# A nanobody against an Actinomycetes acyl carrier protein

The target was an acyl carrier protein from Actinomycetes.

Target sequence: MGTAEHTADVPPTDHLSGLIAEVLGVSGAELAEDAGPGVHEAWTSLKHIEVVVVLEEHYGVALSSREIRGITSIAGLRELLVAKGVAS

Starting nanobody sequence: QVQLVESGGGPVEAGGSLRLSCAASGRTDSLYAMAWFRQAPGKEREFLSVLSWWFDGPSIADSVKGRFTMSRDPAKITVYLQMNGLKPEDTAVYYCAAISLEYDSSRGRRQIYYDWGQGTQVTVSS

The predicted pose of the binder on its target:
């Protein structure tokens, strides 16, 4: 019998705002679920791509340009990562 | 690697205007964005604006919003920084940056690469 309990070892998303906050240089408490590029003043298009690269490394995923352009909030990003099967 | 040439700097009187340009050449097929920064004597490099090829419109730093605008030439890989209402505190070396997204085969994933121009001096006299 296989060891099925070891087949899905993906990082959780409950620390996602903390990871993003570190890239933006802000407190995690500043980042509500609706924070996003162009919504939070620190989240410029420059910082956005830096966030994406950090998250791609953390979750072991490569996002398409369409997916990157479609990220508008932390909530949306969390949903995307879970839907891609790379986060829980 | 992207090569960048800034131009348009120089002396200007307070209240005046300058338009900086930055032409990109070389490996531009992975170009994500171009940005303007400045560095005044004794200060850290300051972000001013970024224009991404993937998103609409530039982001402009609050410190210069309303006075500076960023645009690009639709026919070539060149960006501009229009600076109006210049003040002595705008005196700095202005740098253009190219932000590229390239696949790093040794890491098996996308990496960000920055290329910088040599800078162009802007000196605003009172």
């Amino acid at each position: 019998m296989g060891t099925a309990e070891h087949t899905a070892d993906v990082p959780p998303t409950d620390h996602l705002s903390g990871l993003i906050a570190e890239v933006l240089g802000v407190s995690g408490a500043e980042l509500a679920e609706d924070a996003g590029p162009g919504v939070h003043e620190a989240w410029t298009s420059l910082k956005h791509i830096e966030v994406v690269v950090v998250l791609e490394e953390h979750y072991g995923v490569a996002l398409s340009s369409r997916e990157i352009r479609g990220i508008t909030s932390i909530a949306g990003l969390r949903e995307l990562l879970v839907a891609k099967g790379v986060a829980s | 690697q992207v090569q960048l040439v800034e131009s348009g700097g120089g002396p200007v009187e307070a209240g005046g205007s300058l338009r900086l340009s930055c032409a990109a050449s070389g490996r531009t097929d992975s170009l994500y964005a171009m940005a303007w920064f400045r560095q005044a004597p004794g200060k850290e490099r300051e972000f001013l604006s970024v224009l991404s090829w993937w998103f609409d419109g530039p982001s402009i730093a609050d410190s210069v919003k309303g006075r500076f605008t960023m645009s690009r030439d639709p026919a070539k890989i060149t960006v501009y920084l229009q600076m109006n209402g210049l003040k002595p505190e705008d005196t700095a070396v202005y740098y253009c940056a190219a932000i590229s997204l390239e696949y790093d085969s040794s890491r098996g994933r996308r990496q960000i690469y920055y290329d910088w121009g040599q800078g162009t001096q802007v000196t605003v006299s009172s």

All structures and effects on binding described here were predicted by computer, and none was measured.

## CDR3 and CDR2 against the target's helices

Round 1 made two substitutions in the binder's CDR3, Ile99Val and Arg110Phe (numbering is sequential along each chain). Ile99 had rested on target Leu46, while Arg110 had formed a salt bridge with target Glu56 and a hydrogen bond to the backbone of target Leu63. What the pair did, basically, was cut predicted binding sharply. The variant could not be placed reliably on the target. Phenylalanine can make neither of arginine's polar contacts, a plausible cause, although the shorter valine may also have contributed.

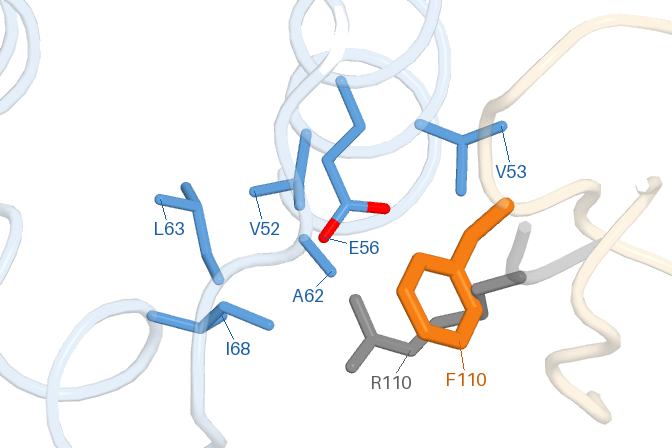
Arg110Phe, laid onto the earlier design's pose near target Val53, Glu56 and Leu63, with the old side chain gray, the new one orange and target residues blue. Dashes in these pictures mark polar contacts in a single prediction; the text counts only contacts that most of the models share.

Round 2 tried Phe55Leu and Gly57Leu in CDR2. Phe55 had lain against target His48, Ile68 and Arg69, and Gly57 had had no lasting partner. Given both leucines, the binder was predicted to bind better, and it became the incumbent. Leu55 met target Ser45, His48 and Arg69. Leu57 reached target Pro37, Gly38 and Ser45, and its backbone hydrogen-bonded to that serine. Covering a target loop where glycine had offered no side chain may have helped, but neither substitution was tested alone.

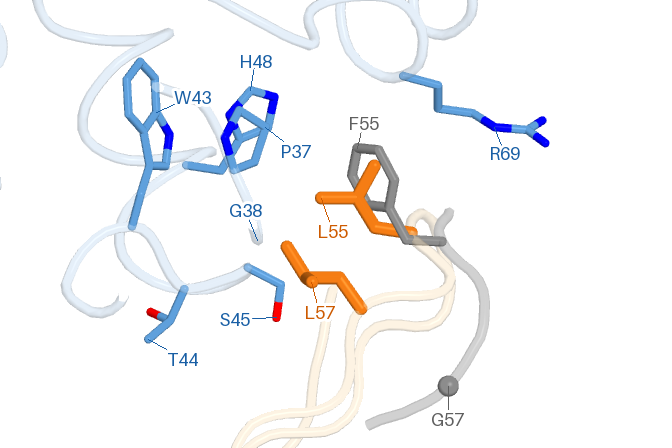
Phe55Leu and Gly57Leu with target Pro37, Gly38, Ser45, His48 and Arg69.

Round 3 introduced Ile99Met at the CDR3 position that touched target Leu46. By the prediction, this was a large loss for binding. No dependable bound arrangement emerged. Methionine is also hydrophobic, so the position may have needed isoleucine's compact, branched shape.

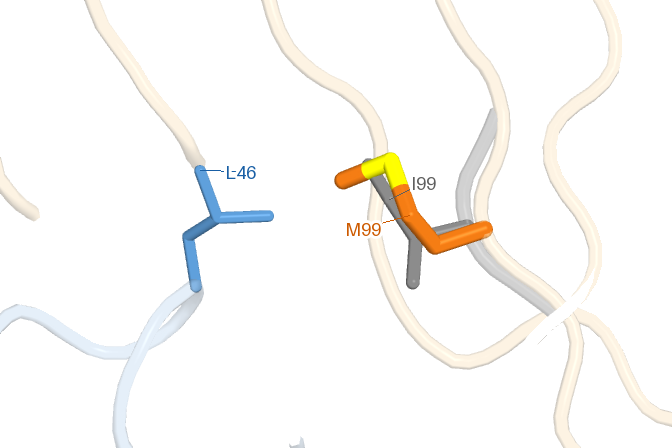
Ile99Met beside target Leu46.

## In and around CDR2

Round 4 made Pro58Thr in CDR2, where the proline had no steady contact with the target. The resulting complex was predicted to be tighter than the incumbent's, and Thr58 was carried forward. The threonine did not engage the target either. Elsewhere, binder Tyr103 gained a contact with target Glu56, while binder Leu57 lost its hydrogen bond to target Ser45 and binder Ile112 left target Glu50. The benefit was probably indirect, perhaps from freeing a backbone that proline had constrained.

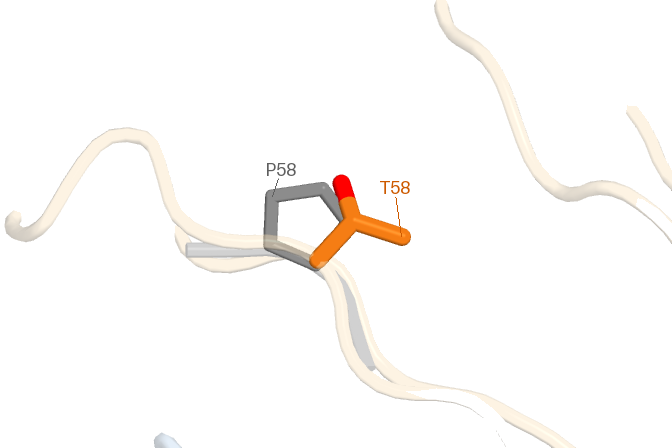
Pro58Thr, with no target residue near enough to draw.

Round 5 tested Trp53Phe, at another CDR2 residue without a regular target partner. The computed verdict on binding was unfavorable. Phe53 likewise stayed off the target. Binder Tyr103 lost target Glu56 and Ala62, and binder Arg110 lost target Val53, although binder Ile112 regained target Glu50. The larger tryptophan ring may have supported the binding loops from within the nanobody.

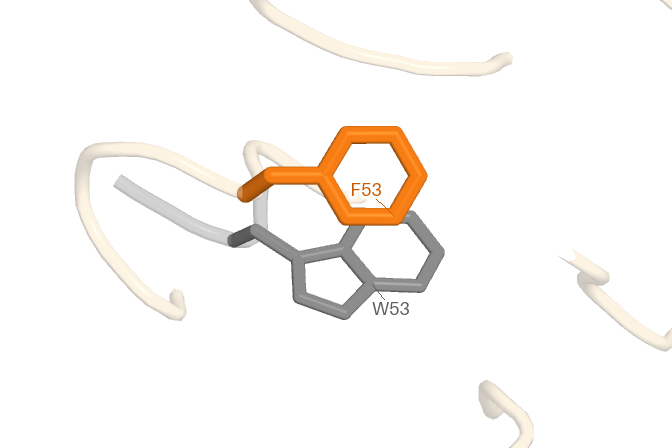
Trp53Phe, with no target residue within drawing range.

Round 6 combined Trp54Glu in CDR2 with Arg110Ile in CDR3. Trp54 had covered target Ser65, Ile68 and Arg69. Arg110 had leaned on target Val53 and Glu56 while keeping its salt bridge and its hydrogen bond to target Leu63. The effect was to reduce modelled binding greatly. The variant had no convincing placement. Giving up a broad aromatic surface and a charge pair together probably cost too much, though their shares could not be separated.

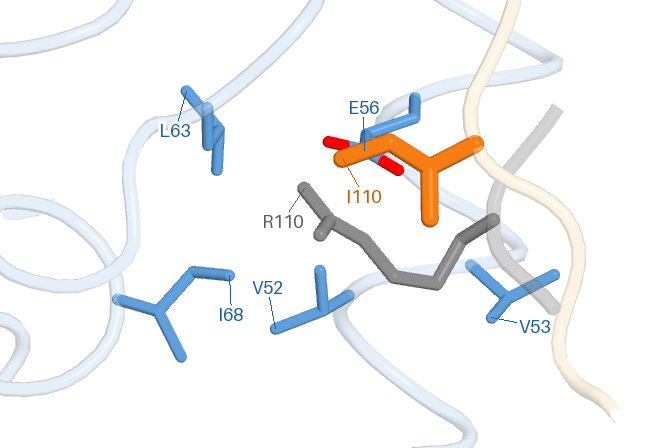
Arg110Ile among target Val52, Val53, Glu56, Leu63 and Ile68.

Round 7 made Leu55Lys, replacing the CDR2 leucine that sat against target Ser45, His48 and Arg69. With this lysine, the binder was expected to bind worse. It docked differently, with Lys55 forming a salt bridge to target Glu56, hydrogen-bonding to the backbone of target Leu63 and touching target Ile68. A positive charge may have been unwelcome near target His48 and Arg69. Its new polar partners were ones that binder Arg110 had already served in the incumbent.

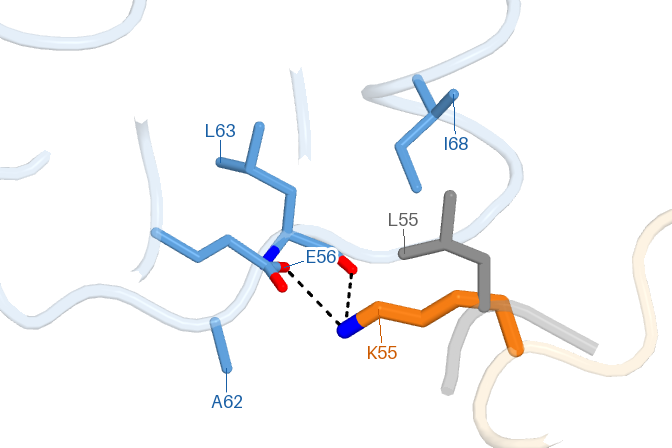
Leu55Lys near target Glu56, Ala62, Leu63 and Ile68, with the old binder laid onto the new pose.

Round 8 tried Leu57Phe, where the CDR2 leucine lay over target Pro37 and Gly38. As modelled, it was essentially a non-event for binding, and the incumbent kept Leu57. Phe57 retained both contacts and added target Thr44 and Ser45. However, binder Asp62 came close to the similarly charged target Glu41, and binder Tyr103 left target Glu56. The loop appeared to accept a larger hydrophobic group, with any gain perhaps offset elsewhere.

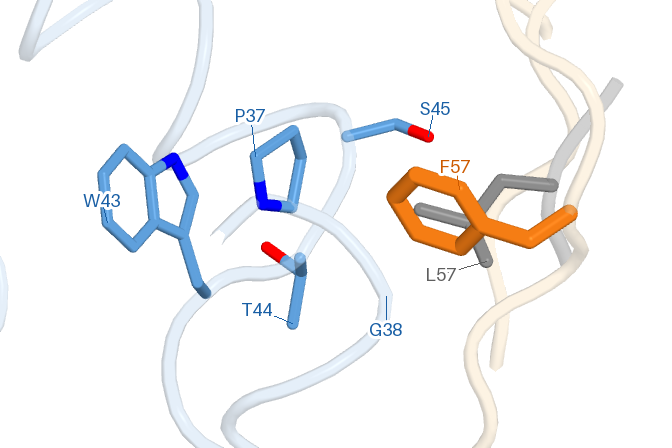
Leu57Phe with target Pro37, Gly38, Trp43, Thr44 and Ser45.

Round 9 made Trp54Phe at the CDR2 contact with target Ser65, Ile68 and Arg69. The complex bearing it was predicted to be looser than the incumbent's. Phe54 touched the same residues and added a hydrogen bond from its backbone to target Arg69. Binder Asp62 again approached target Glu41, and binder Tyr103 again lost target Glu56. Since those shifts had also accompanied the neutral result of round 8, the smaller ring's reduced coverage seemed the likelier explanation.

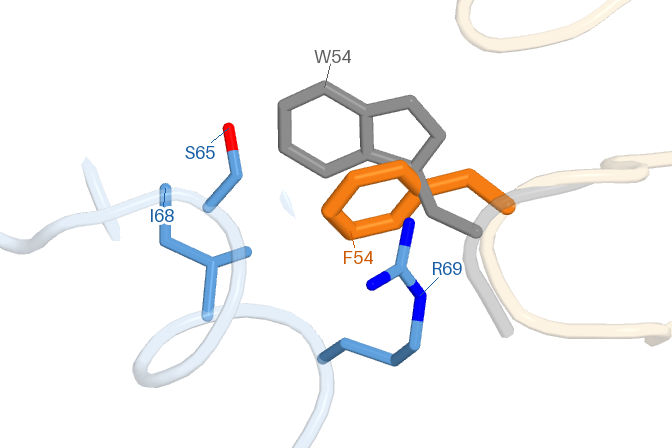
Trp54Phe against target Ser65, Ile68 and Arg69.

Round 10 paired Leu55Ile in CDR2 with Leu101Asn in CDR3. Leu55 had contacted target Ser45, His48 and Arg69, and Leu101 had contacted target Ile49. For this pair the predicted binding verdict was neutral, and neither substitution was kept. Ile55 still met target Ser45 and His48, and Asn101 still met target Ile49. Unless opposing effects cancelled, position 55 tolerated another branched hydrophobic residue and position 101 an uncharged polar one.

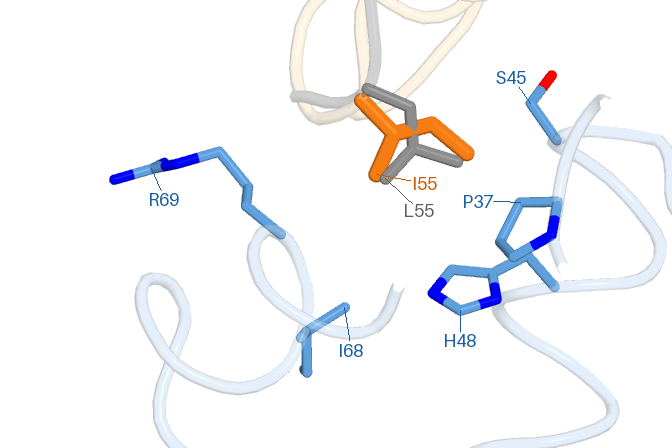
Leu55Ile with target Pro37, Ser45, His48, Ile68 and Arg69.

Round 11 brought Trp54Tyr and Ser59Leu into CDR2. Trp54 had spanned target Ser65, Ile68 and Arg69, and Ser59 had touched target Thr44. What these substitutions did was lower predicted binding steeply. The binder adopted another orientation, with Leu59 on target Ser45 and Ile49 and Tyr54 lacking a stable partner. The smaller ring may have weakened the original anchor, or the new leucine may have favored a competing fit.

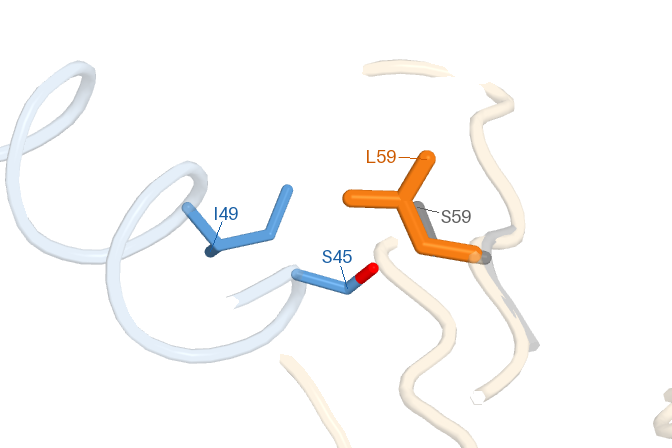
Ser59Leu near target Ser45 and Ile49, with the old binder laid onto the new pose.

## Around target Leu46 and Ile49

Round 12 tested Tyr114His in CDR3, where the tyrosine by then only grazed target Leu46. Given histidine, the binder was predicted to bind the target better, and this design became the incumbent. His114 made no persistent target contact, while the binder's framework Phe47 came away from target Leu46 and binder Ser59 from target Thr44. The contacts did not explain the improvement.

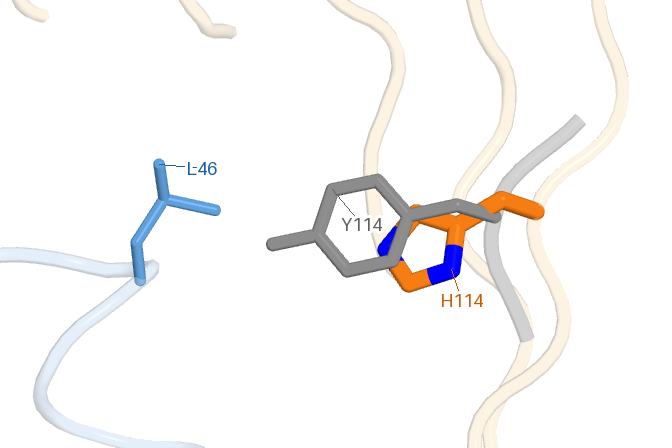
Tyr114His near target Leu46.

Round 13 made Tyr32Ser in CDR1. The tyrosine had hydrogen-bonded to the backbone of target Ser45 and rested against that residue and target Ile49. The calculation pointed to a heavy loss for binding. It yielded no trustworthy complex. Serine keeps a hydroxyl, but it was probably too short to reach the same backbone and had no ring to cover the isoleucine.

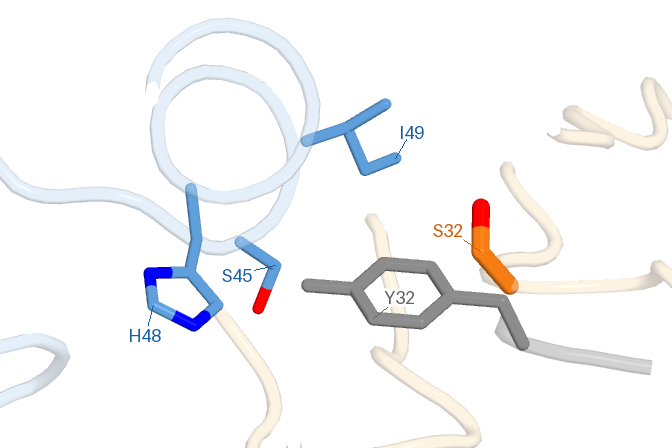
Tyr32Ser with target Ser45, His48 and Ile49.

Round 14 combined Val50Pro in CDR2 with Ile112Thr in CDR3, replacing side chains that touched target Leu46 and Ile49 respectively. The complex was expected to be far looser than with the incumbent. Its geometry remained uncertain. Proline may have distorted the strand leading into CDR2, and threonine offered less nonpolar surface. Either or both could have been responsible.

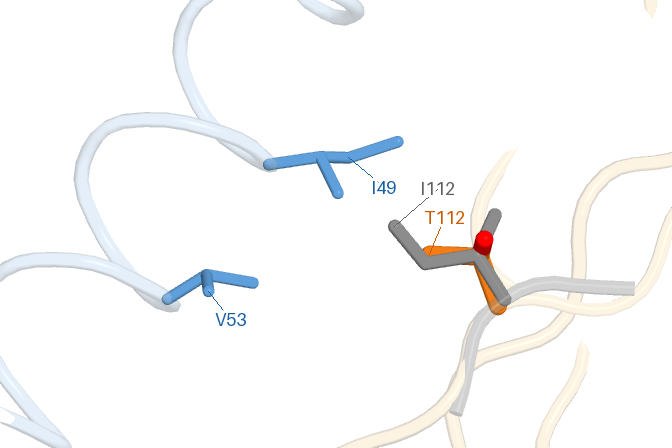
Ile112Thr beside target Ile49 and Val53.

## From the target's Pro37 loop to His48 and Ile49

Round 15 introduced Leu57Glu at the CDR2 contact with target Pro37 and Gly38. Here the computed binding verdict was strongly unfavorable. Glu57 only brushed target Gly38 and Ser45, although binder Phe47 returned to target Leu46. Leucine and phenylalanine had both fitted here, which suggested that this loop preferred nonpolar cover and could not repay a carboxylate for shedding water.

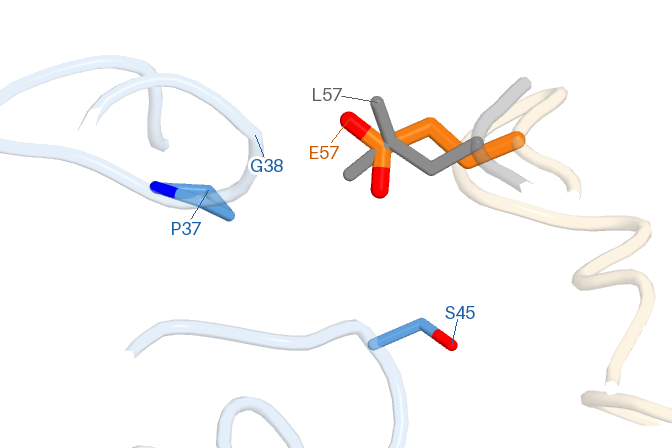
Leu57Glu with target Pro37, Gly38 and Ser45.

Round 16 tried Leu55Asn in CDR2, where the incumbent's leucine now lay against target Pro37, Ser45 and His48. In short, the substitution weakened predicted binding severely. Asn55 held no consistent contact, and binder Tyr103 lost target Glu56. Binder Phe47, Val50 and Ser59 picked up target Leu46, Ser45 and Thr44 respectively, without making up the difference. Asparagine is near leucine in size, so its polarity was the likely problem.

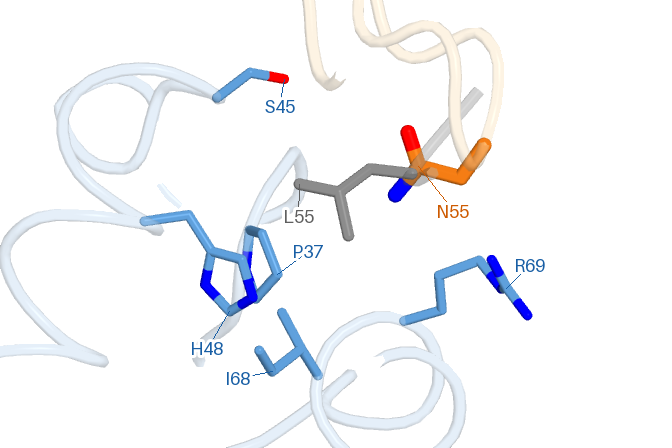
Leu55Asn among target Pro37, Ser45, His48, Ile68 and Arg69.

Round 17 made Leu101Asp at a CDR3 contact with target Ile49. With aspartate there, the binder was predicted to bind far worse. No credible docking was found. The similarly shaped asparagine had been tolerated alongside Leu55Ile, so the likely difficulty was a negative charge against a hydrophobic surface.

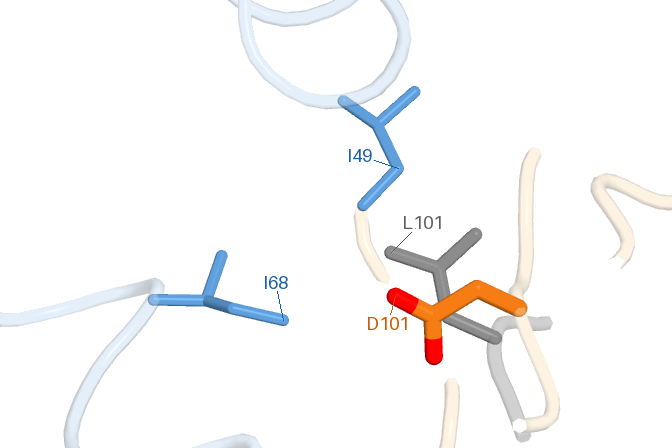
Leu101Asp near target Ile49 and Ile68.

Round 18 tested Tyr32Asp, replacing the CDR1 ring that covered target Ser45 and Ile49 and hydrogen-bonded to the serine's backbone. In the prediction, this amounted to a major loss for binding. The binder found no well-defined position. Serine had fared similarly, suggesting that the site depended on tyrosine's reach and aromatic surface.

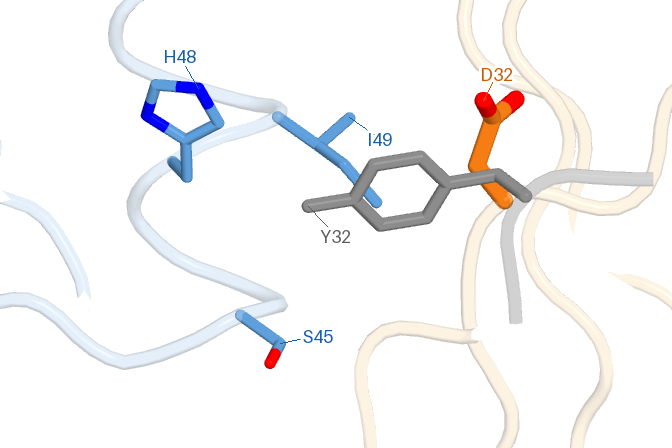
Tyr32Asp with target Ser45, His48 and Ile49.

Round 19 made Leu55Thr and Leu57Pro in CDR2. Leu55 had touched target Pro37, Ser45 and His48, and Leu57 had touched target Pro37 and Gly38. The complex bearing both was modelled as much looser than the incumbent's. Thr55 kept only target His48, while Pro57 kept target Gly38 and gained a backbone hydrogen bond to target Ser45. Binder Phe47 regained target Leu46. Neither smaller residue reached target Pro37, so lost hydrophobic coverage was a plausible joint cause.

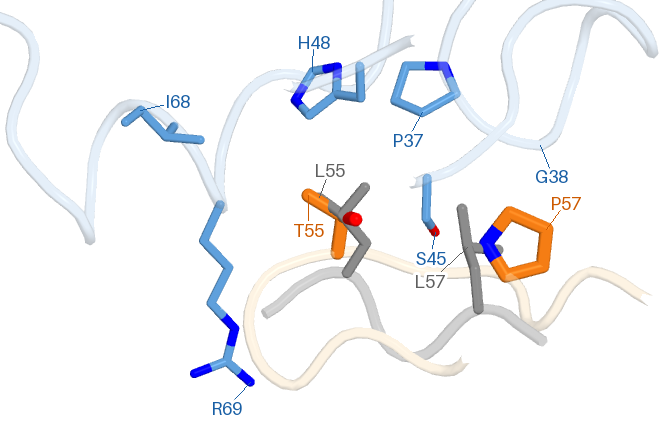
Leu55Thr and Leu57Pro with target Pro37, Gly38, Ser45 and His48.

## The whole interface

The best design was the incumbent from round 12, carrying Phe55Leu, Gly57Leu, Pro58Thr and Tyr114His. Its predicted binding was far better than that of the starting nanobody, and its interface was modelled with confidence.

Final nanobody sequence: QVQLVESGGGPVEAGGSLRLSCAASGRTDSLYAMAWFRQAPGKEREFLSVLSWWLDLTSIADSVKGRFTMSRDPAKITVYLQMNGLKPEDTAVYYCAAISLEYDSSRGRRQIYHDWGQGTQVTVSS

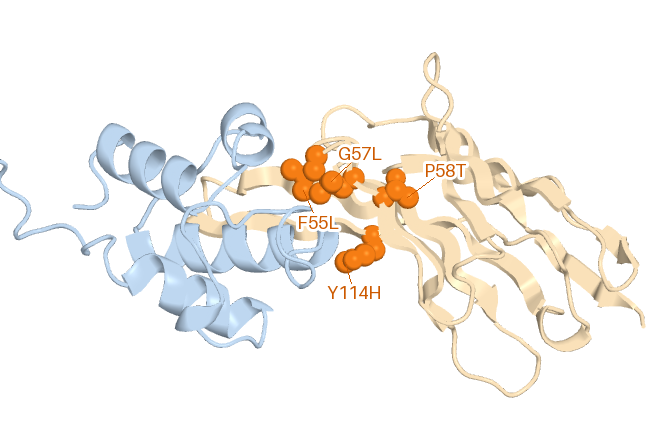
The final complex, with the target pale blue, the binder pale orange and the side chains that differ from the start as orange spheres.

The predictions favored a largely hydrophobic binding face with a few well-placed polar groups. In the binder's CDR2, they favored tryptophan at 54 over target Ser65, Ile68 and Arg69, a branched nonpolar residue at 55 beside target Ser45 and His48, and leucine or phenylalanine at 57 over target Pro37 and Gly38. Target Ile49 was covered by binder Leu101, Ile112 and Tyr32, whose ring and hydrogen bond to target Ser45 looked especially important. Isoleucine was preferred to methionine at binder position 99.

Binder Val50 lay on target Leu46, binder Tyr103 on target Glu56 and Ala62, and binder Arg110 supplied the salt bridge to target Glu56 and the hydrogen bond to target Leu63. The case for keeping these and Ile112 was less direct, since Tyr103 was never varied and the others changed only in pairs. Away from direct contact, the predictions favored binder Trp53, Thr58 and His114.

They disfavored short polar residues at binder position 32, a smaller ring at 54, lysine or asparagine at 55, and negative charge at 57 or 101.